Student: The target is the hydrogenase maturation peptidase HycI from Methanobacteriales: MLKKKLDDFLTDCRRLLVLTVGNELRGDDGLGPYLASLLREPLTGMGHVLIDAGTVPENFTGSIRKEKPSHILIVDAVQMEAEPGTSGFIERERISEYSISTHAMPISFLVKYLEEQGDYRIALIGIQPENLEFGRGLSPRVEGAVHELASLILKALES

The starting minibinder is: GEEEEEEELELRFELLDELDEALSSMKFLENYLKFSNDFEFAEKFMKHVKSQLKEIKRLVERVGDEEFRKEYEEYEERAEKIERRIRRLKRERR

Structure prediction before any mutation:
């Protein structure tokens, strides 16, 4: 299900930019930065781009435009009324329906701005957090989901 | 005790995080207004900025630190300038 949606999303991908969002000091909200640490080297080796935007993804819109990606995949903690560690592919049209962790900018505003700046195919993958408490690391289920997602992304790009 | 110290640290972390995020939001909107005529989007985003400032005000009051209060006042002034700019640009478009 997630694998198929990711494969479909990456059809005709010339250059993927993965934009990870999150606060590594707040439990499972660190899942984006953690994914970034797993993906940076392999994505770069394939000619793709990773930007770890932390909690201020709006600061990176210029960098995104300079990279000239065909596809932008945003990864963040998302409250989806699912079991912790559940990953969901959220199509562009549904991004505004989801409550996203307490980041400065709702992702829907960022996506609208990016669409005004270039011809990008944009999607969001959310992972359901368990714990967002200050000073905690990732919960085991969320950490496992991040590793699975990293593997799925890399496999999708290799085919 | 230890629980109170952890709670105070969390409040200060939350406040610093909200300040950084609101500053980023305001900088984004300032730049957006240089290039875009979508003032409905700008007004919706301004509401987001105001929501951030409301949360900052709440946290500043709980922390009770004069340095943060002064910083909040600077943020509020900057947000007011942005909002006035949106209104001015809307008038000029008509």
């Amino acid at each position: 299900m997630l694998k198929k949606k990711l494969d479909d999303f990456l059809t005709d991908c010339r250059r993927l930019l993965v934009l990870t969002v999150g606060n590594e000091l707040r439990g499972d909200d660190g899942l984006g930065p953690y994914l970034a640490s797993l993906l940076r080297e392999p994505l770069t080796g394939m000619g793709h781009v990773l930007i770890d935007a932390g909690t201020v993804p709006e600061n990176f819109t210029g960098s995104i435009r300079k990279e000239k990606p065909s596809h932008i995949l945003i990864v963040d903690a998302v409250q989806m009324e699912a079991e912790p560690g559940t990953s969901g592919f959220i199509e562009r049209e549904r991004i505004s329906e989801y409550s996203i962790s307490t980041h400065a900018m709702p992702i829907s505003f960022l996506v609208k701005y990016l669409e005004e700046q270039g011809d990008y195919r944009i999607a969001l993958i959310g992972i359901q957090p368990e714990n967002l408490e200050f000073g905690r690391g990732l919960s085991p289920r969320v950490e496992g989901a991040v590793h699975e997602l990293a593997s799925l992304i890399l496999k999708a790009l290799e085919s | 005790g230890e629980e109170e110290e952890e709670e105070e640290l969390e409040l200060r972390f939350e406040l610093l995080d909200e300040l950084d995020e609101a500053l980023s939001s305001m900088k984004f909107l300032e730049n957006y207004l240089k290039f875009s005529n979508d003032f409905e989007f700008a007004e919706k985003f301004m509401k987001h900025v105001k929501s951030q400032l409301k949360e900052i005000k709440r946290l500043v009051e709980r922390v009770g630190d004069e340095e943060f209060r002064k910083e909040y006042e600077e943020y509020e002034e900057r947000a007011e300038k942005i909002e006035r700019r949106i209104r001015r640009l809307k008038r000029e478009r008509r």

All structures and outcomes here come from computation, not from experiment.

Binder Q52, on helix 2, hydrogen-bonds to the backbone of target A104. Does the binder attach better after Q52L?

Tutor: No, it is predicted to attach less well, so the starting design remains the baseline. Leucine cannot make that side-chain hydrogen bond, which may matter here, but the variant has no reliable pose in which to check.

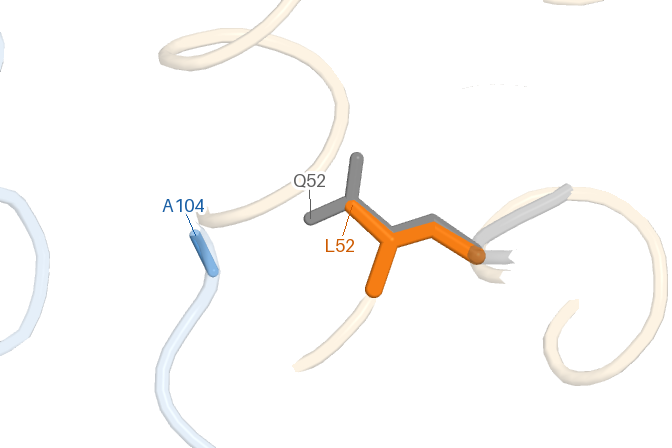
Q52L laid onto the earlier pose near target A104, with the old side chain gray, the new one orange and the target blue. Throughout, dashed lines are the polar contacts of just the one model drawn; a bond that most other predictions lack is treated as absent in the text.

Student: On binder helix 1, E18 has no steady contact, D20 grazes target V56, and E21 rests against target T55, H103 and A104. Would E18M/D20K/E21R be a step backward?

Tutor: No, a predicted step forward, and it becomes the baseline. M18 meets target H103, K20 packs against V56, and R21 touches T55 and H103, bonding to the latter's backbone. Binder F28 loses target M105. Added packing and fewer acidic groups may both help, though no single mutation can take the credit.

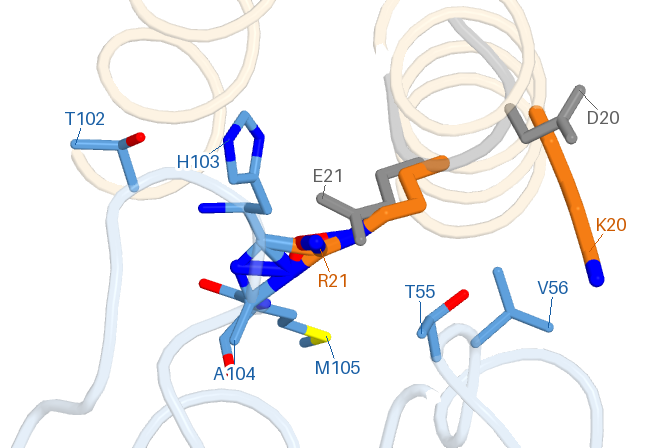
E21R and D20K near target T55, V56, H103 and A104.

Student: Binder R21 has those contacts, while on helix 2, F45 touches target F109 and E55 skims target H103. Would you expect R21A/F45Y/E55D to destabilise the complex?

Tutor: Yes, it is likely destabilised a great deal, and no dependable pose emerges. Losing arginine's reach or burying a tyrosine hydroxyl could be responsible, but the effects cannot be separated.

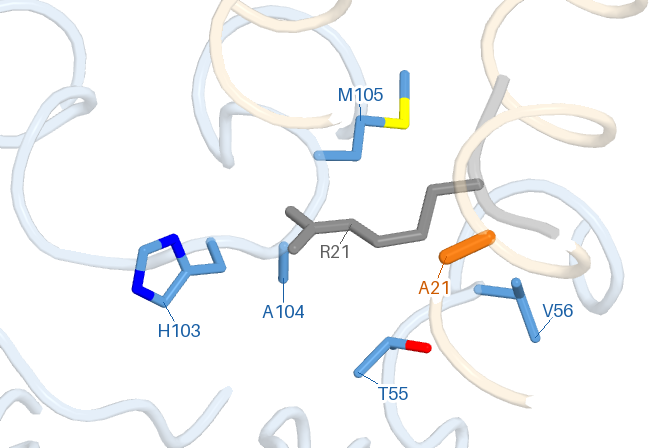
R21A near target T55, V56, H103 and A104.

Student: On binder helix 1, E10 touches target F134, F13 touches target L25 and F134, and S24 sits against target V56 and E58, hydrogen-bonding to E58 and N59. What's the binding verdict on E10D/F13L/S24E?

Tutor: Unfavorable: much weaker predicted binding. The binder cannot be placed with confidence. One suspect is S24E, which would push a longer, negative side chain toward target E58.

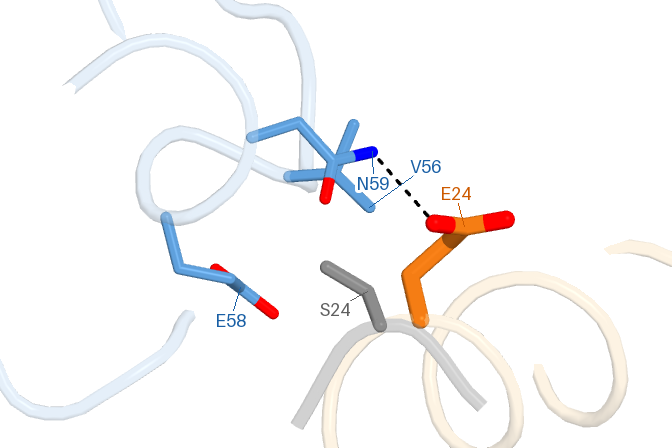
S24E beside target V56, E58 and N59.

Student: Binder K44, on helix 2, lies against target F109. Does K44R make the binder attach better?

Tutor: No, it is predicted to attach about as before, so the baseline keeps lysine. Arginine also lies against F109, and the two long, positive side chains probably offer that ring similar surfaces.

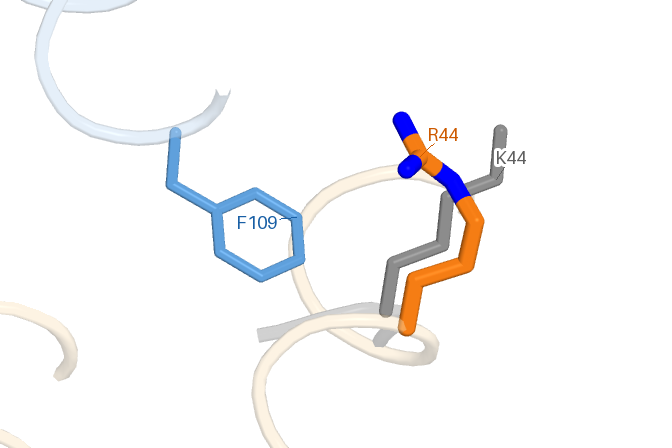
K44R beside target F109.

Student: Binder N31, on helix 1, brushes target Y113. On helix 2, F41 contacts target F109 and K112, and K44 shares F109. Would N31V/F41V/K44M set the binder back?

Tutor: Yes, predicted binding worsens. Each position keeps its partners, so the contacts don't explain the loss. Valine may cover target F109 less fully than phenylalanine does, and it is also a poor helix former.

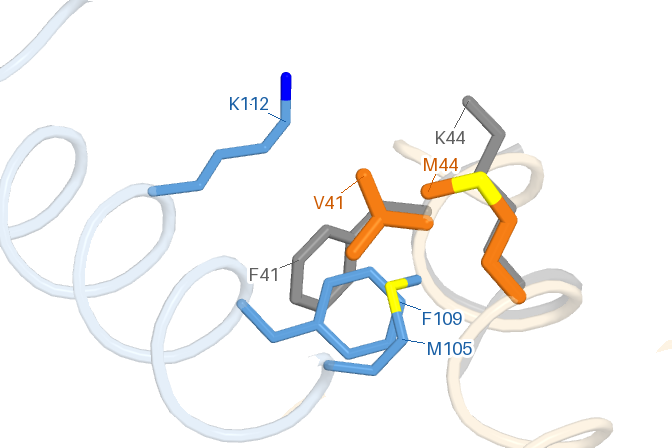
F41V and K44M near target M105, F109 and K112.

Student: Binder L11, on helix 1, has no steady partner, S24 bonds to target E58 and N59, and H48, on helix 2, touches target M105, P106 and F109. Would you expect L11N/S24A/H48F to destabilise the complex?

Tutor: No, it is likely stabilised, and this variant is the new baseline. N11 stays clear of the target, A24 packs against target V56 and E58 without the hydrogen bonds, and F48 covers target A104, M105 and P106. Binder S25 gains a bond to target E58, while binder F13 loses target L25. Phenylalanine plausibly suits that nonpolar target loop better than histidine, although its contribution isn't isolated.

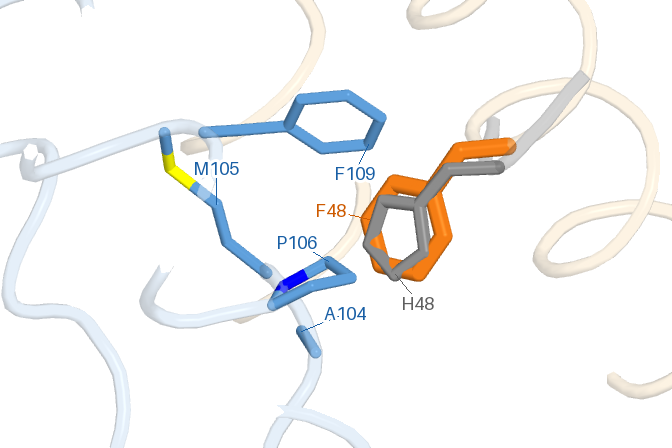
H48F near target A104, M105, P106 and F109.

Student: Binder F13 now touches only target F134. What's the verdict on F13L alone?

Tutor: Indifferent: no real change in predicted binding, and F13 stays. Leucine also reaches F134, so a nonpolar side chain without a ring seems sufficient. That suggests F13L is not the main problem in E10D/F13L/S24E, though the baseline differs.

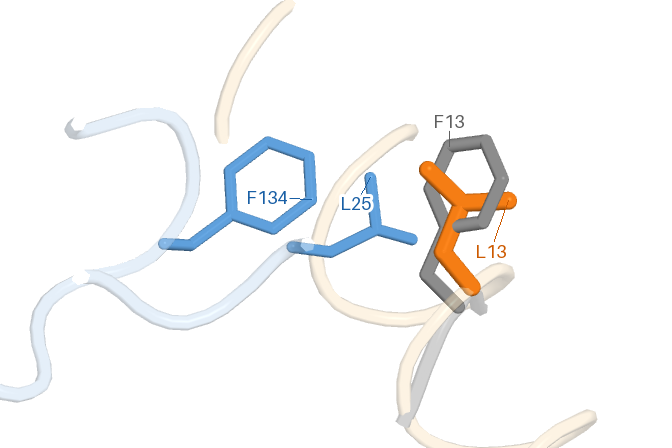
F13L near target L25 and F134.

Student: Binder E14, on helix 1, forms a salt bridge with target R26. Is attachment better after E14D?

Tutor: Yes, the binder is predicted to attach better, and D14 joins the baseline. The salt bridge persists, binder F13 regains target L25, and binder K44 eases away from target F109. Aspartate carries the same charge on a shorter arm, which may let this end of the helix settle more snugly.

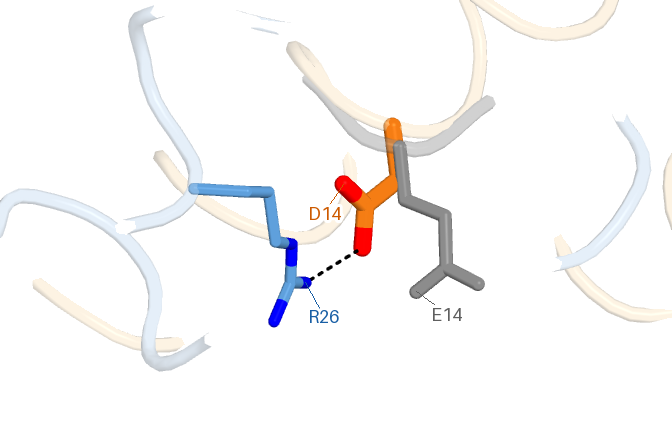
E14D beside target R26.

Student: Binder K20 leans on target V56. Would K20F be a step backward?

Tutor: Yes, modelled binding worsens. Phenylalanine also leans on V56, so the contacts offer no clear cause. Perhaps this site suits a flexible chain that can touch valine while leaving its charged tip in water.

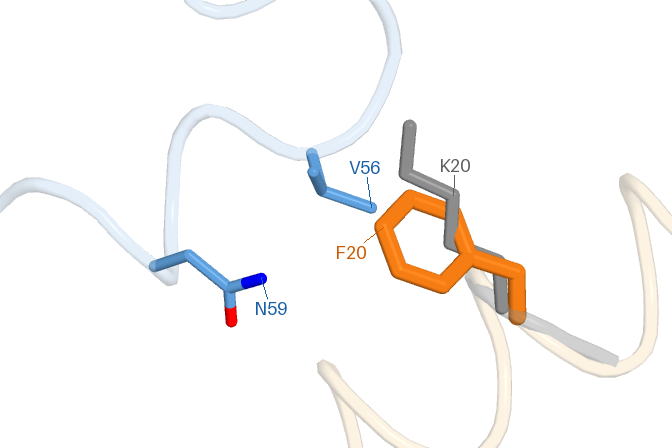
K20F near target V56 and N59.

Student: Binder E10 now forms a salt bridge with target R26 and touches F134. Binder F13 contacts target L25 and F134, and binder F45 contacts target M105 and F109. Would E10Y/F13W/F45E destabilise the complex?

Tutor: Yes, the prediction is a large loss of stability. Y10 keeps F134 but loses the salt bridge, W13 keeps both partners, and E45 retains only F109. Binder R21 also loses target V56. Breaking a charge pair and putting a carboxylate against a nonpolar patch are both plausible costs.

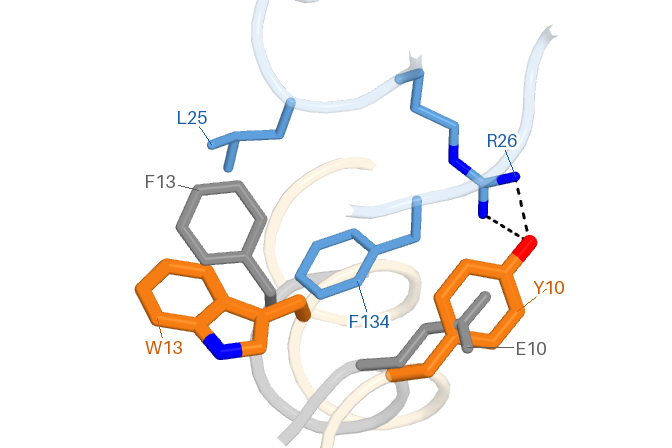
F13W and E10Y near target L25, R26 and F134.

Student: Binder D14 pairs with target R26. What's the binding verdict on D14L?

Tutor: Unfavorable: far weaker computed binding. Leucine finds target F134, but binder positions 14 and 10 both lose their salt bridges to R26, and binder F13 slips off target L25. An acid at 14 appears to organise this region in a way that extra nonpolar contact cannot replace.

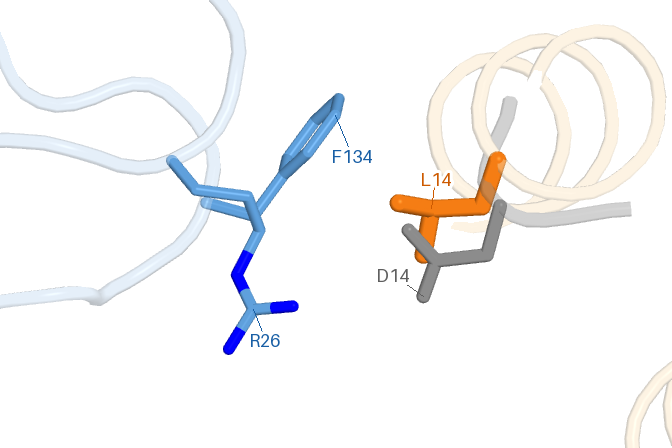
D14L near target R26 and F134.

Student: Binder F28, on helix 1, sits among target E58, M105 and Y113. Binder F41 touches target F109 and K112, and binder K44 only just reaches F109. Does the binder attach better with F28Y/F41Y/K44W?

Tutor: No, it is predicted to attach far less well. Yet Y28 adds packing and a backbone hydrogen bond with target F109, Y41 keeps its partners, and W44 presses on F109. The contacts don't account for the drop. Crowding around F109, or the cost of taking hydroxyls out of water, might.

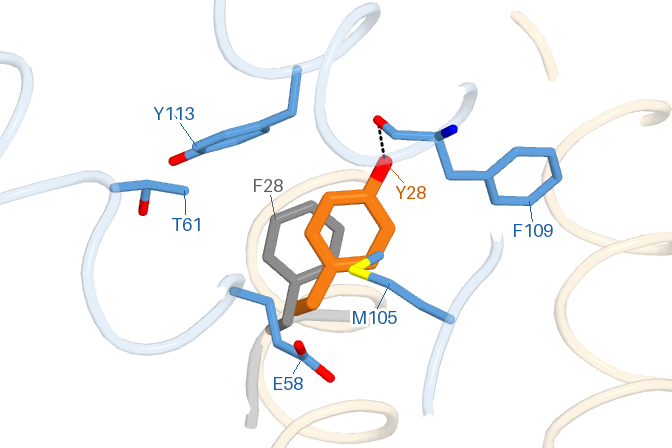
F28Y among target E58, T61, M105, F109 and Y113.

Student: Binder F45 rests on target M105 and F109. Would F45V be a step backward?

Tutor: No, a large predicted step forward, making this the baseline. Valine touches only F109, but binder F28 gains target T61 and L110, and binder Y32 gains a hydrogen bond to target E116. The smaller side chain probably lets neighbouring residues seat more closely against the target.

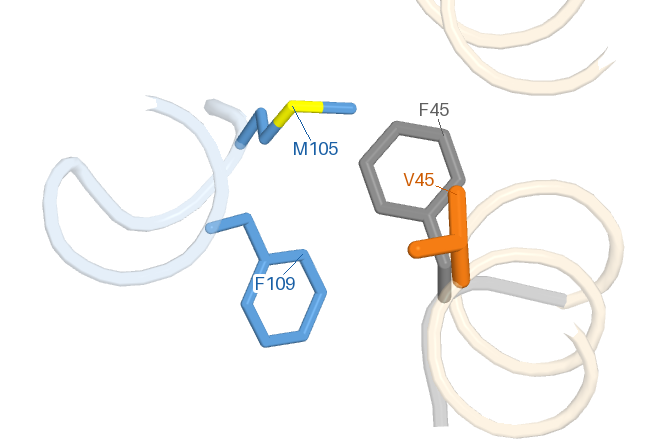
F45V beside target M105 and F109.

Student: Binder N31 grazes target Y113, binder K50 on helix 2 has no steady contact, and Q52 now bonds to the backbone of target H103. Would you expect N31D/K50Q/Q52L to destabilise the complex?

Tutor: No, stability likely stays the same, and so does the baseline. D31 packs and hydrogen-bonds with Y113, and L52 rests on H103, while binder F28 loses target F109 and binder F48 loses target P106. Gains and losses may cancel. The predicted cost of Q52L in the starting design may depend on its surroundings, or be offset here.

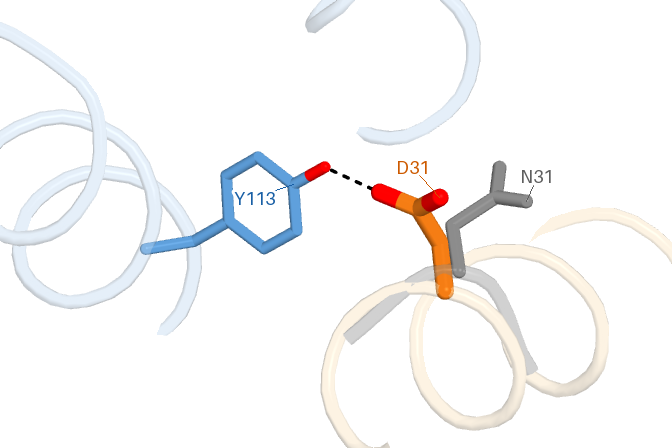
N31D beside target Y113.

Student: Along binder helix 1, R21 now touches target T55, V56 and A104, S25 bonds to target E58, and F35 meets target Y113 and Q117. What's the verdict on R21Y/S25I/F35H?

Tutor: Unfavorable: binding is expected to be much weaker. With no trustworthy pose, the cause is uncertain. Tyrosine and isoleucine may fit poorly where flexible arginine and small serine sit, and histidine offers less nonpolar surface than phenylalanine.

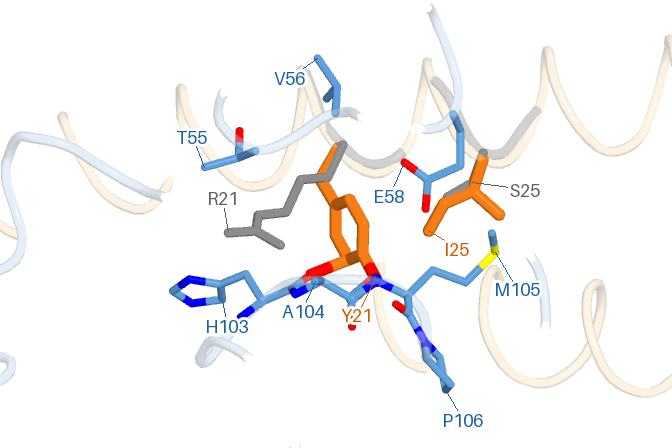
R21Y and S25I near target T55, V56, E58 and H103 through P106.

Student: Binder S25 has that hydrogen bond to target E58. Does S25A on its own improve attachment?

Tutor: No, predicted attachment is about as before, and serine stays. Alanine only brushes target E58 and M105, while binder R21 trades target A104 for packing and a backbone bond with H103. Either the serine bond contributes little or arginine's shift compensates.

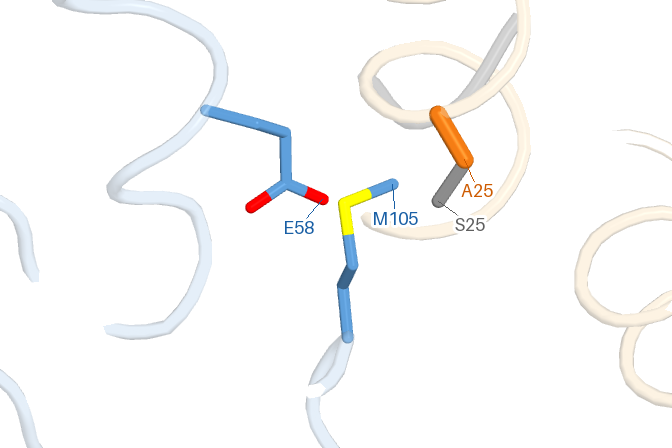
S25A near target E58 and M105.

Student: Binder D38, in the loop between the helices, forms a salt bridge with target K112 but lies near the like-charged target E116. Would D38P be a step backward?

Tutor: Yes, predicted binding worsens. Proline makes no lasting target contact, and binder F28 loses target T61, F109 and L110. The salt bridge may outweigh the repulsion, or proline may reshape the loop and unseat F28.

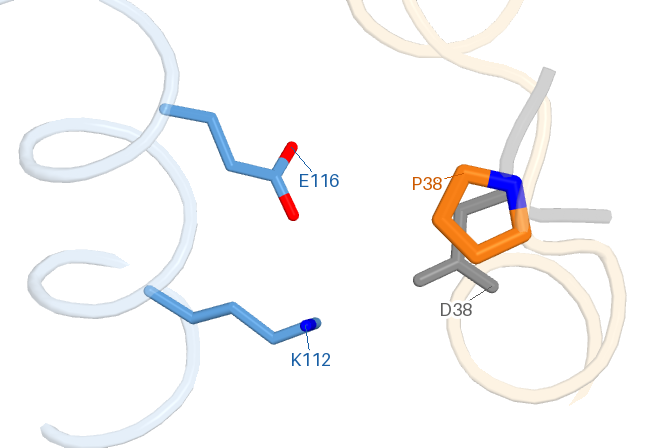
D38P near target K112 and E116.

Student: Which design is best overall?

Tutor: The baseline carrying L11N/E14D/E18M/D20K/E21R/S24A/F45V/H48F. Its interface is confidently modelled, and it is predicted to bind far better than the start. Its sequence is: GEEEEEEELENRFDLLDMLKRALASMKFLENYLKFSNDFEFAEKVMKFVKSQLKEIKRLVERVGDEEFRKEYEEYEERAEKIERRIRRLKRERR

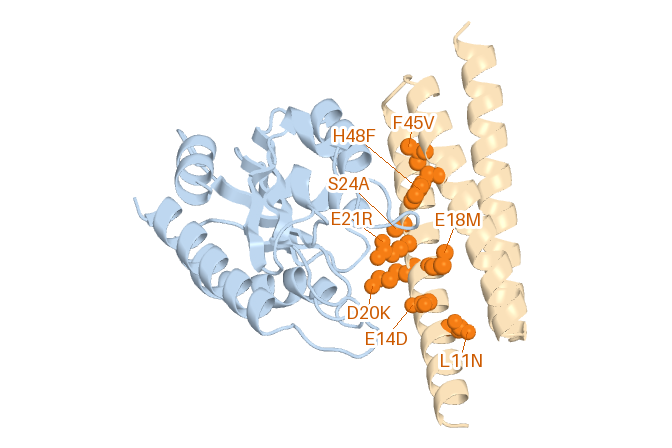
The whole final complex, with the target pale blue, the binder pale orange and side chains that differ from the start as orange spheres.

Student: What does this target want from a binder?

Tutor: The predictions favor acids at binder positions 10 and 14 facing target R26, with the clearest evidence for aspartate at 14. Beside them, phenylalanine or leucine at 13 covers target F134.

In the middle, they favor binder M18, K20 and R21 as a group against target H103, V56 and T55, and small side chains at 24 and 25. Binder F48, also introduced within a group, covers the target loop from H103 to P106.

Farther along, binder F28 nestles among target E58, T61, M105, F109, L110 and Y113, and seems to fit best with a compact valine at binder position 45. Binder Y32 and F35 flank target Y113, while binder D38 pairs with target K112 and binder F41 covers target F109.

The predictions argue against leucine at 14, phenylalanine at 20 and proline at 38. Less directly, because those mutations come in combinations, they discourage replacing R21, enlarging 24 or 25, putting tyrosine or glutamate at 45, and crowding target F109 with bigger rings. They favor retained charge pairs and a close fit over added bulk.